Designing a minibinder against flagellar assembly factor FliW

The target is FliW from Burkholderiales: MSLAQPESVTTSALAQVGTAPSNAMEVATRFGLLPVGQNQIWTVSSPLPGFETLQRFVLIGVQTERPFLWLQSIDDAGVSFLLAPAAHFGLRYARIDAQSLPMVMVLLPTQSGQPLRAHGQAPLVFDAQLGQFEQHIVEASEVEGDGVFAPLTEVLVPPGLMSRLLVLNPQ

The starting binder is: MNYENYSFEELAEEIYDIIEKIKSDDLDSEEKLKLYFTAIVLYFQAFYKAAESGNEEYYDILLEIFQLLQQ

Here is the predicted structure of the unmutated complex.
């Protein structure tokens, strides 16, 4: 995911993949098994609407200067969500602290001519200290911005997220 | 590899090449996952290029690529 200060964000070659600690578990993905360390497992603090049985996830990132993260379910290999910081979609929230750097689910276009958009009324907030995240369902009046992708040059990362992120470095 | 200066067409060609590699089944899980993730990054870079250009044909190509990446 595009990642911001206050932390310096660096990409390391094959970081943590294949070198996971002895308590690593294997997570099934559409491409097979991926070793995930215990500290890289995120839990959702309340059920996601439509996906209420899914509790455990891993965040996967490549090229930290482009802030897209893949939220892969551990409980169902066929379920994943593409996330980006809300700021890359021009979104701001009256009741969510901007310093928490809320993330949004990216909506890929299903028809020609559609721009890249985000689901602006359902931001996700990650708590790296607890290894938990929560989806907030907000009213349209509490959201500023149209949720249309606009390139940003800054790297934005929720605080502490890098310590719990599975980073793949493209070769 | 710095894709910032690639044209939309160069990005799309790279994505199609990656999709073919993933389908070959000659690669292990980690290699496929890395390639798939690279293709996703290129896909979003291609959206940057499409948005800059205003060329609506680019969005047709992006839709095709998305459908291929979902297979």
């Amino acid at each position: 995911m595009s990642l911001a200060q206050p932390e310096s964000v660096t990409t390391s070659a094959l970081a943590q993949v294949g070198t996971a600690p002895s308590n690593a578990m294997e997570v099934a993905t559409r491409f097979g098994l991926l070793p995930v360390g215990q500290n890289q497992i995120w839990t959702v603090s309340s059920p996601l609407p439509g996906f209420e049985t899914l509790q455990r996830f891993v965040l996967i990132g490549v090229q930290t200067e482009r802030p897209f993260l893949w939220l892969q379910s551990i409980d169902d290999a066929g379920v994943s969500f593409l996330l980006a910081p809300a700021a890359h979609f021009g979104l701001r929230y009256a009741r969510i602290d901007a310093q928490s750097l809320p993330m949004v689910m990216v909506l890929l276009p299903t028809q020609s001519g559609q721009p890249l958009r985000a689901h602006g009324q359902a931001p996700l907030v990650f708590d790296a200290q607890l290894g938990q995240f929560e989806q907030h369902i907000v009213e349209a009046s509490e959201v500023e911005g149209d949720g249309v992708f606009a390139p940003l040059t800054e790297v934005l990362v929720p605080p502490g997220l890098m310590s719990r992120l599975l980073v793949l470095n493209p070769q | 590899m710095n894709y910032e200066n690639y044209s939309f067409e160069e990005l799309a060609e790279e994505i199609y090449d990656i999709i073919e590699k993933i389908k070959s089944d000659d690669l292990d899980s980690e290699e496929k996952l890395k390639l798939y993730f690279t293709a996703i990054v290129l896909y979003f870079q291609a959206f940057y290029k499409a948005a800059e250009s205003g060329n609506e044909e680019y969005y047709d190509i992006l839709l095709e690529i998305f459908q291929l990446l979902q297979q």

Every structure and change in binding described here is computed, not measured.

1. Leu33Phe alters the second helix of the starting binder, whose placement on the target is too uncertain to assign contacts. In what direction, if any, would it move binding? Upward, by prediction, making this the running best. The binder now docks with Phe33 against target Thr29, Phe31, Leu34, Ile60, Trp70 and Leu168. The larger ring probably fills this mostly hydrophobic pocket better than leucine.

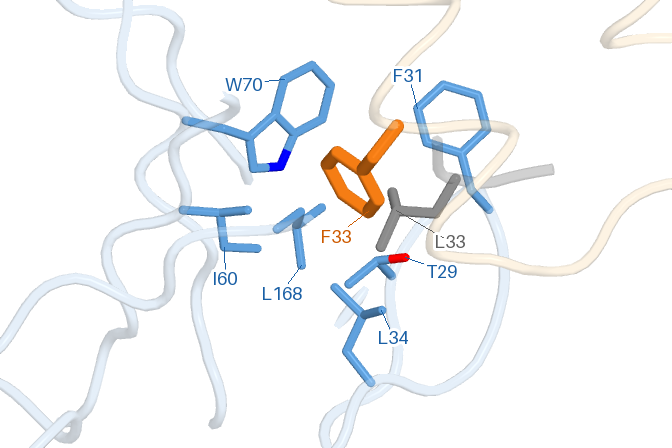
Leu33Phe, old side chain gray and new orange, with target Phe31, Leu34, Ile60 and Trp70 in blue. Here and below, any dashes link polar atoms that lie close in one sampled model; the discussion ignores those that don't recur across predictions.

2. Glu30Lys + Phe33Leu removes that ring and reverses the charge of binder Glu30, which touches target Leu168 and hydrogen-bonds to the Asn169 backbone. Is this mutant a worse binder than the running best? Yes, it is predicted to bind worse. It has no reliable placement; losing the ring could explain that, although the lysine may contribute.

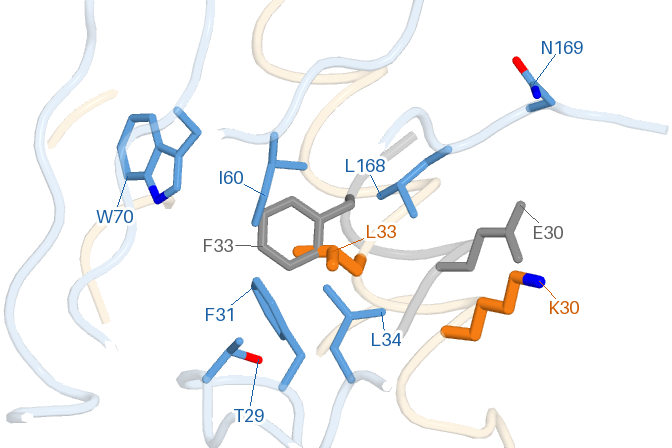
Glu30Lys + Phe33Leu, with target Phe31, Trp70, Leu168 and Asn169.

3. Tyr36Phe + Phe66Val changes a tyrosine lying against target Phe31 and Trp70, and a third-helix ring touching target Leu108. Is the pair tolerated without loss of affinity? Yes, predicted affinity even improves greatly, and both are kept. Each retains its partners, while binder Tyr43 shifts from target Leu108 to Leu116, and binder Tyr59 and Gln70 reach target Ser112 and Leu108, respectively. Shedding a hydroxyl among aromatic rings, or bulk beside Leu108, may let the helices settle better.

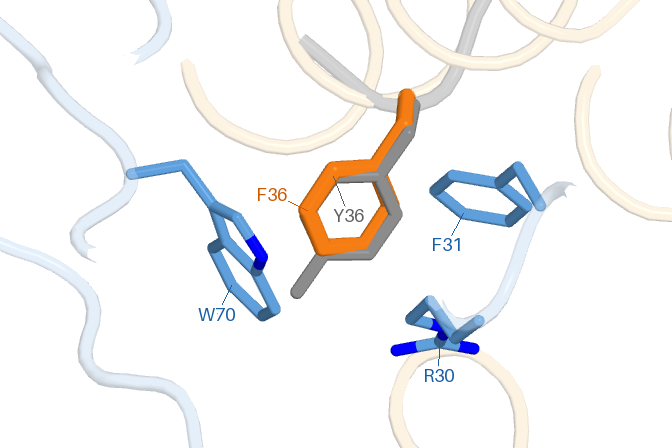
Tyr36Phe, with target Arg30, Phe31 and Trp70.

4. Phe37Arg replaces a ring nestled among target Gly61, Val62, Glu65, Phe68, Leu69 and Trp70. Would the mutant bind any differently from the running best? Yes, far more weakly in the prediction. No dependable docking remains, probably because this largely nonpolar site cannot accommodate a buried charge.

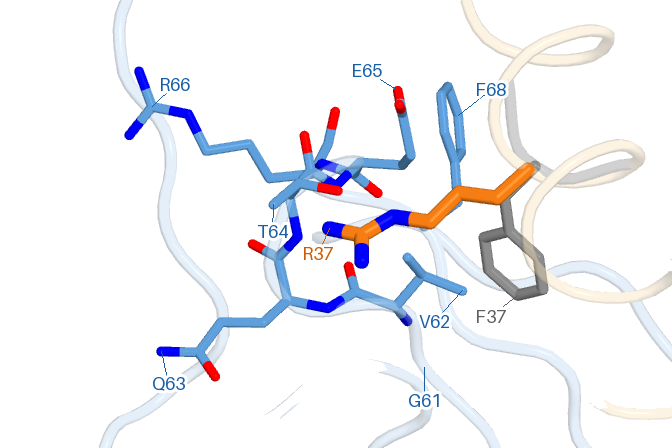
Phe37Arg overlaid on the earlier pose, with target Val62, Glu65, Arg66 and Phe68.

5. Ser29His + Phe33Leu changes the binder's pocket-filling ring and a serine that hydrogen-bonds to the target backbone at Phe31 and Leu33. What is the effect on affinity? Computed affinity falls sharply. His29 keeps only the bond to target Leu33, and the new leucine misses target Thr29, Ile60 and Trp70. An underfilled pocket and poorer hydrogen bonding may both matter.

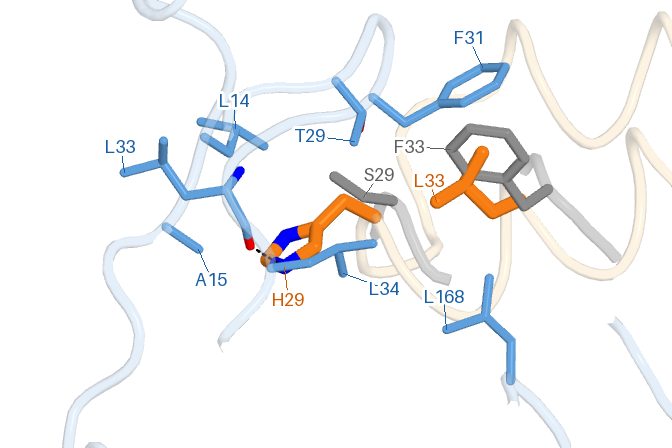
Ser29His + Phe33Leu, with target Thr29, Phe31, Leu33, Leu34 and Leu168.

6. Ser29Asp + Leu63Ile alters the same serine and a leucine resting on the target loop from Thr110 to Ser112. Which way, if any, would binding move? Steeply downward, as modelled. Asp29 makes neither of the serine's bonds, perhaps because aspartate cannot donate a hydrogen bond as a hydroxyl can. Ile63 adds target Pro109, but binder Tyr59 and Gln70 lose their holds on target Ser112 and Leu108, so either replacement could be responsible.

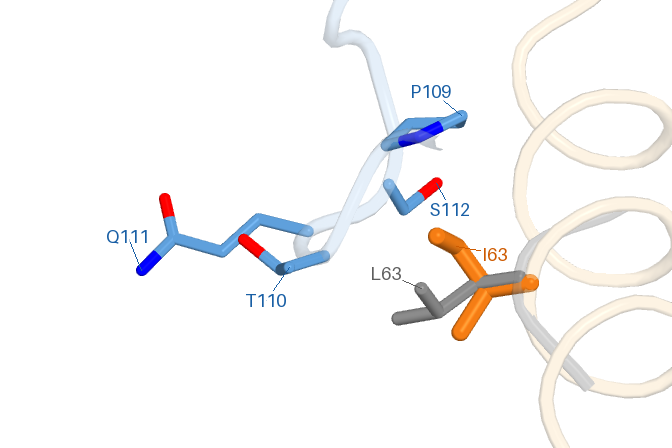
Leu63Ile, with target Pro109, Thr110, Gln111 and Ser112.

7. Val41Gly + Phe47Tyr + Gln70Asn changes a valine touching target Phe68, a ring against target Pro109, Pro115 and Leu116, and a glutamine beside target Leu108. Does this make a worse binder than the running best? Yes, it is predicted to bind far worse. The mutant cannot be placed with confidence, leaving no contacts to explain the loss.

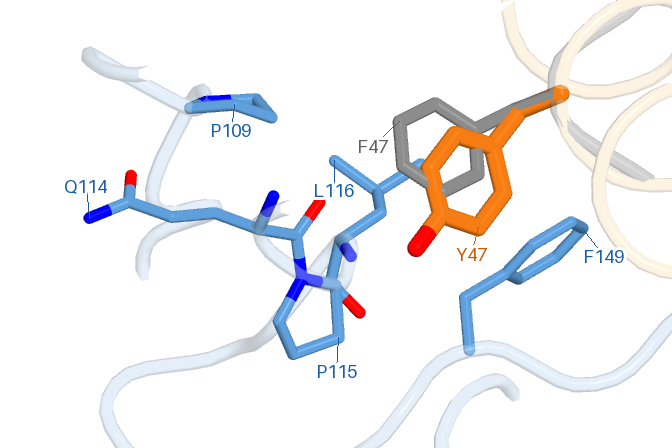
Phe47Tyr overlaid on the earlier pose, with target Pro109, Pro115, Leu116 and Phe149.

8. Glu30Lys + Phe44Met + Tyr48Phe replaces a glutamate beside target Leu168, a ring among target Phe68, Phe89, Val106, Leu116 and Phe149, and a tyrosine on target Pro151. Are these tolerated without loss of affinity? No, much of the predicted affinity is lost. The docking becomes uncertain. Flexible methionine may fill the hydrophobic hollow poorly, though its effect cannot be separated from the others.

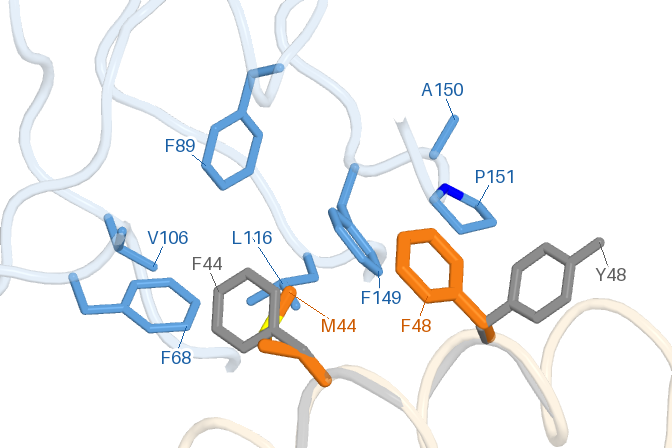
Phe44Met + Tyr48Phe overlaid on the earlier pose, with target Phe68, Leu116, Phe149 and Pro151.

9. Lys34Val + Phe47Tyr + Tyr48Leu changes a lysine against target Val62, Leu168 and Asn169, along with the rings beside target Leu116 and Pro151. Would this mutant bind any differently? Yes, more strongly by prediction, and it becomes the running best. Val34 touches target Val62, Leu168 and Pro170, Tyr47 hydrogen-bonds to the target's Leu116 backbone, and Leu48 meets target Phe149 and Pro151. The new bond and better nonpolar packing are both plausible contributors.

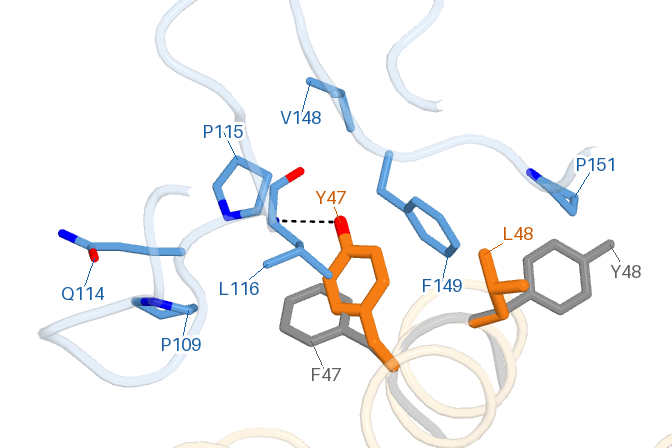
Phe47Tyr + Tyr48Leu, with target Pro115, Leu116, Phe149 and Pro151.

10. Gln70Asn shortens the binder side chain resting on target Leu108. How does it affect affinity? There is no discernible predicted effect, and Gln70 stays. Asparagine only grazes target Arg30 and Leu108, suggesting that this peripheral contact contributes little.

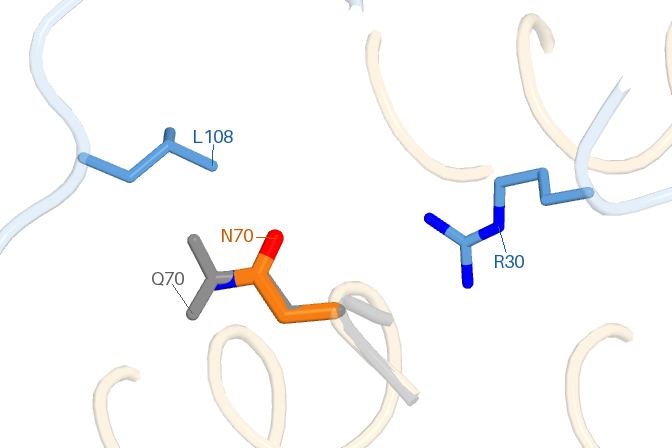
Gln70Asn, with target Arg30 and Leu108.

11. Glu30Asn + Val66Phe changes the glutamate at target Leu168 and Asn169 and the valine at target Leu108. In what direction, if any, would binding move? Downward, according to the prediction. Asn30 preserves the glutamate's contacts and Phe66 adds target Pro109, so the contacts do not explain the decline.

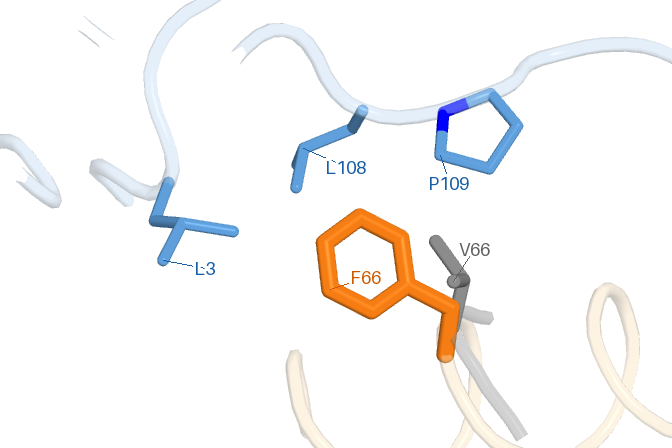
Val66Phe, with target Leu3, Leu108 and Pro109.

12. Phe36Lys + Phe44Val removes one ring from target Phe31 and Trp70, and another from target Phe68, Leu82, Val106, Leu116 and Phe149. Is the result a worse binder than the running best? Yes, it is expected to bind far worse. Lys36 brings positive charge near target Arg30, while Val44 reaches only target Phe68 and Phe149. Repulsion and lost packing probably both count.

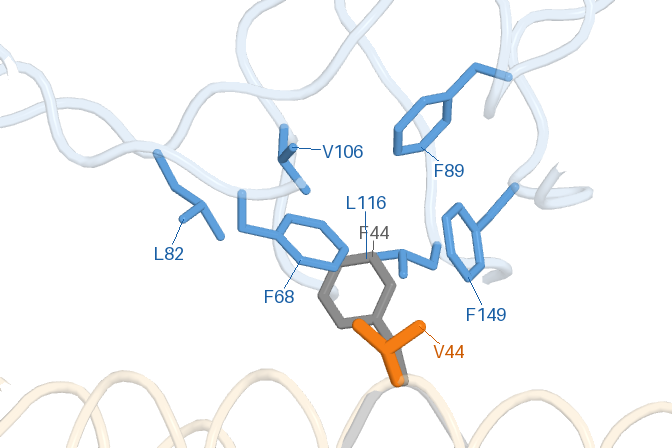
Phe44Val, with target Phe68, Leu82, Val106, Leu116 and Phe149.

13. Phe33Arg + Tyr47Leu + Asp60Asn replaces the ring in the pocket by target Trp70, the tyrosine bonded to target Leu116, and an aspartate hydrogen-bonded to target Ser112. Can the binder take these without losing affinity? No, computed affinity drops heavily. No trustworthy complex emerges. Charge in the hydrophobic pocket is a likely cause, and leucine also lacks the tyrosine's bonding hydroxyl.

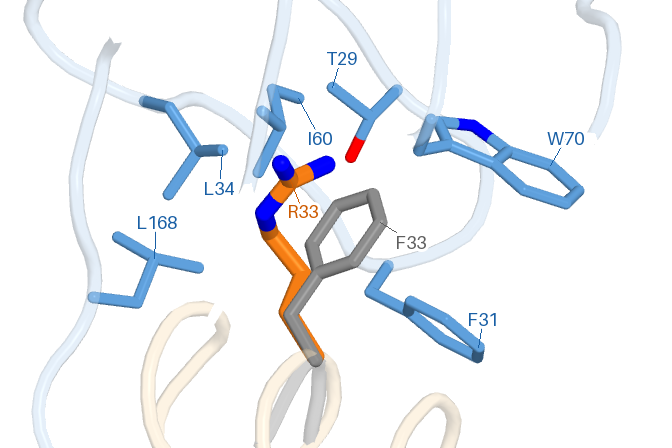
Phe33Arg overlaid on the earlier pose, with target Phe31, Leu34, Ile60 and Trp70.

14. Ile22Tyr + Phe36Asp alters a first-helix residue touching target Phe31 and the ring against target Phe31 and Trp70. Would binding differ from the running best? Yes, it is predicted to be much weaker. The binder's position is unresolved. Aspartate probably suits this aromatic patch poorly, and the tyrosine may crowd it.

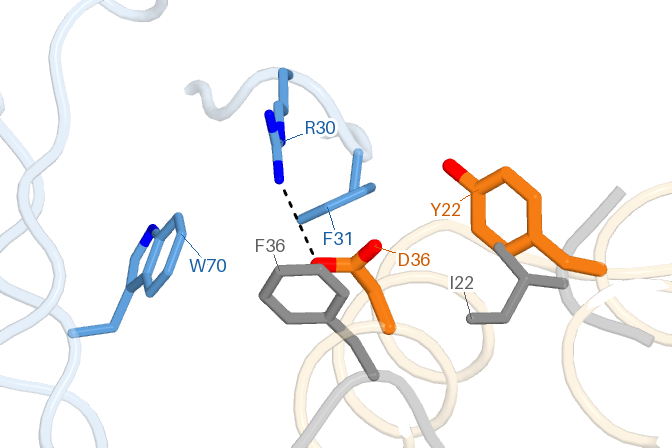
Ile22Tyr + Phe36Asp, with target Arg30, Phe31 and Trp70.

15. Phe37Tyr + Phe44Glu changes two binder rings that both touch target Phe68. What happens to affinity? Modelled affinity decreases. Tyr37 hydrogen-bonds to the target backbone at Ile60 and Trp70, and Glu44 to target His88, but binder Tyr47 loses its hold on target Leu116. The new bonds may not repay the cost of moving polar groups from water into hydrophobic surroundings.

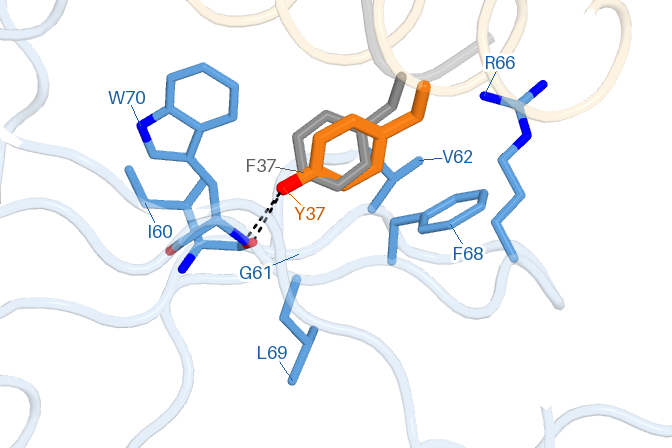
Phe37Tyr, with target Ile60, Val62, Phe68 and Trp70.

16. Tyr43His + Leu63Phe replaces a tyrosine against target Leu116 and the leucine on target Thr110, Gln111 and Ser112. Which way, if any, would this move binding? Downward, in the computed comparison. His43 makes no lasting target contact, while Phe63 adds target Pro109. Lost packing on Leu116 may outweigh that addition, or the larger ring may fit the loop awkwardly.

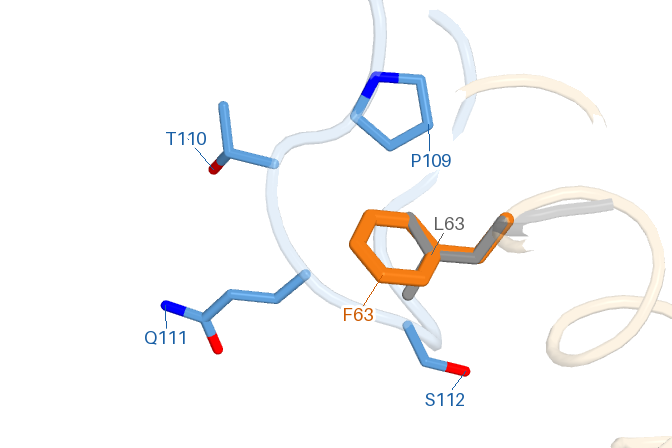
Leu63Phe, with target Pro109, Thr110, Gln111 and Ser112.

17. Val41Gly + Gln45Asp changes a valine touching target Glu65 and Phe68 and a glutamine with no consistent target partner. Is this mutant a worse binder than the running best? No, it is predicted to bind better, and both replacements are kept. The Gly41 backbone hydrogen-bonds to target Arg66, which also forms a salt bridge with binder Asp45. Glycine usually destabilizes helices, but here it may make room for the arginine.

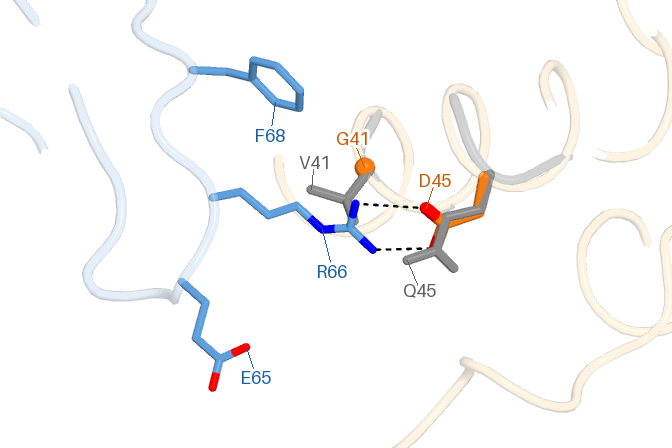
Val41Gly + Gln45Asp, with target Glu65, Arg66 and Phe68.

18. Ile40Gly + Asp45Gln removes an isoleucine against target Leu82 and the aspartate paired with target Arg66. Is this tolerated without loss of affinity? No, predicted affinity is lost. Neither new residue holds the target steadily, and binder Gly41 loses its bond to Arg66. That bond may depend on the salt bridge, though lost packing or a helix loosened by adjacent glycines could also explain the outcome.

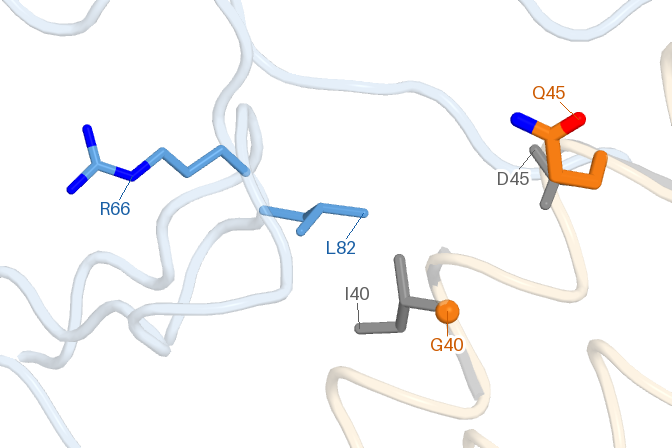
Ile40Gly + Asp45Gln, with target Arg66 and Leu82.

The overall best is mutant 17, predicted to bind far better than the start, with a confidently modelled interface. It carries Leu33Phe + Lys34Val + Tyr36Phe + Val41Gly + Gln45Asp + Phe47Tyr + Tyr48Leu + Phe66Val.

Its sequence is: MNYENYSFEELAEEIYDIIEKIKSDDLDSEEKFVLFFTAIGLYFDAYLKAAESGNEEYYDILLEIVQLLQQ

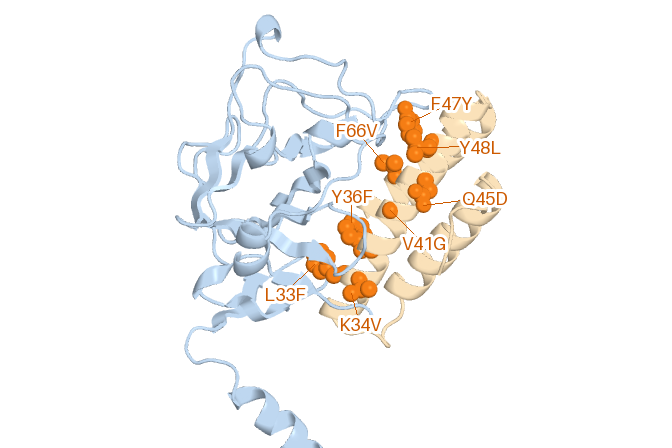
The final complex, target pale blue and binder pale orange, with side chains that differ from the start as orange spheres.

The predictions favor a binder whose second helix presents a row of nonpolar aromatic rings: Phe33 in the pocket lined by target Leu34, Ile60 and Trp70, Phe36 against target Phe31, Phe37 beside target Val62 and Phe68, and Phe44 against target Leu116 and Phe149. Single replacements support Phe33 and Phe37; the other preferences are inferred from combined changes.

Around that core, they favor polar groups with specific partners: Ser29 and Tyr47 bonding to the target backbone, and Asp45, with tiny Gly41 nearby, engaging target Arg66. Binder Val34, Ile40, Leu48, Leu63 and Val66 supply aliphatic packing, and Tyr43 covers target Leu116, while position 70 accepts glutamine or asparagine. The predictions argue against charged or smaller side chains in the aromatic row, and against judging a replacement by its added contacts alone.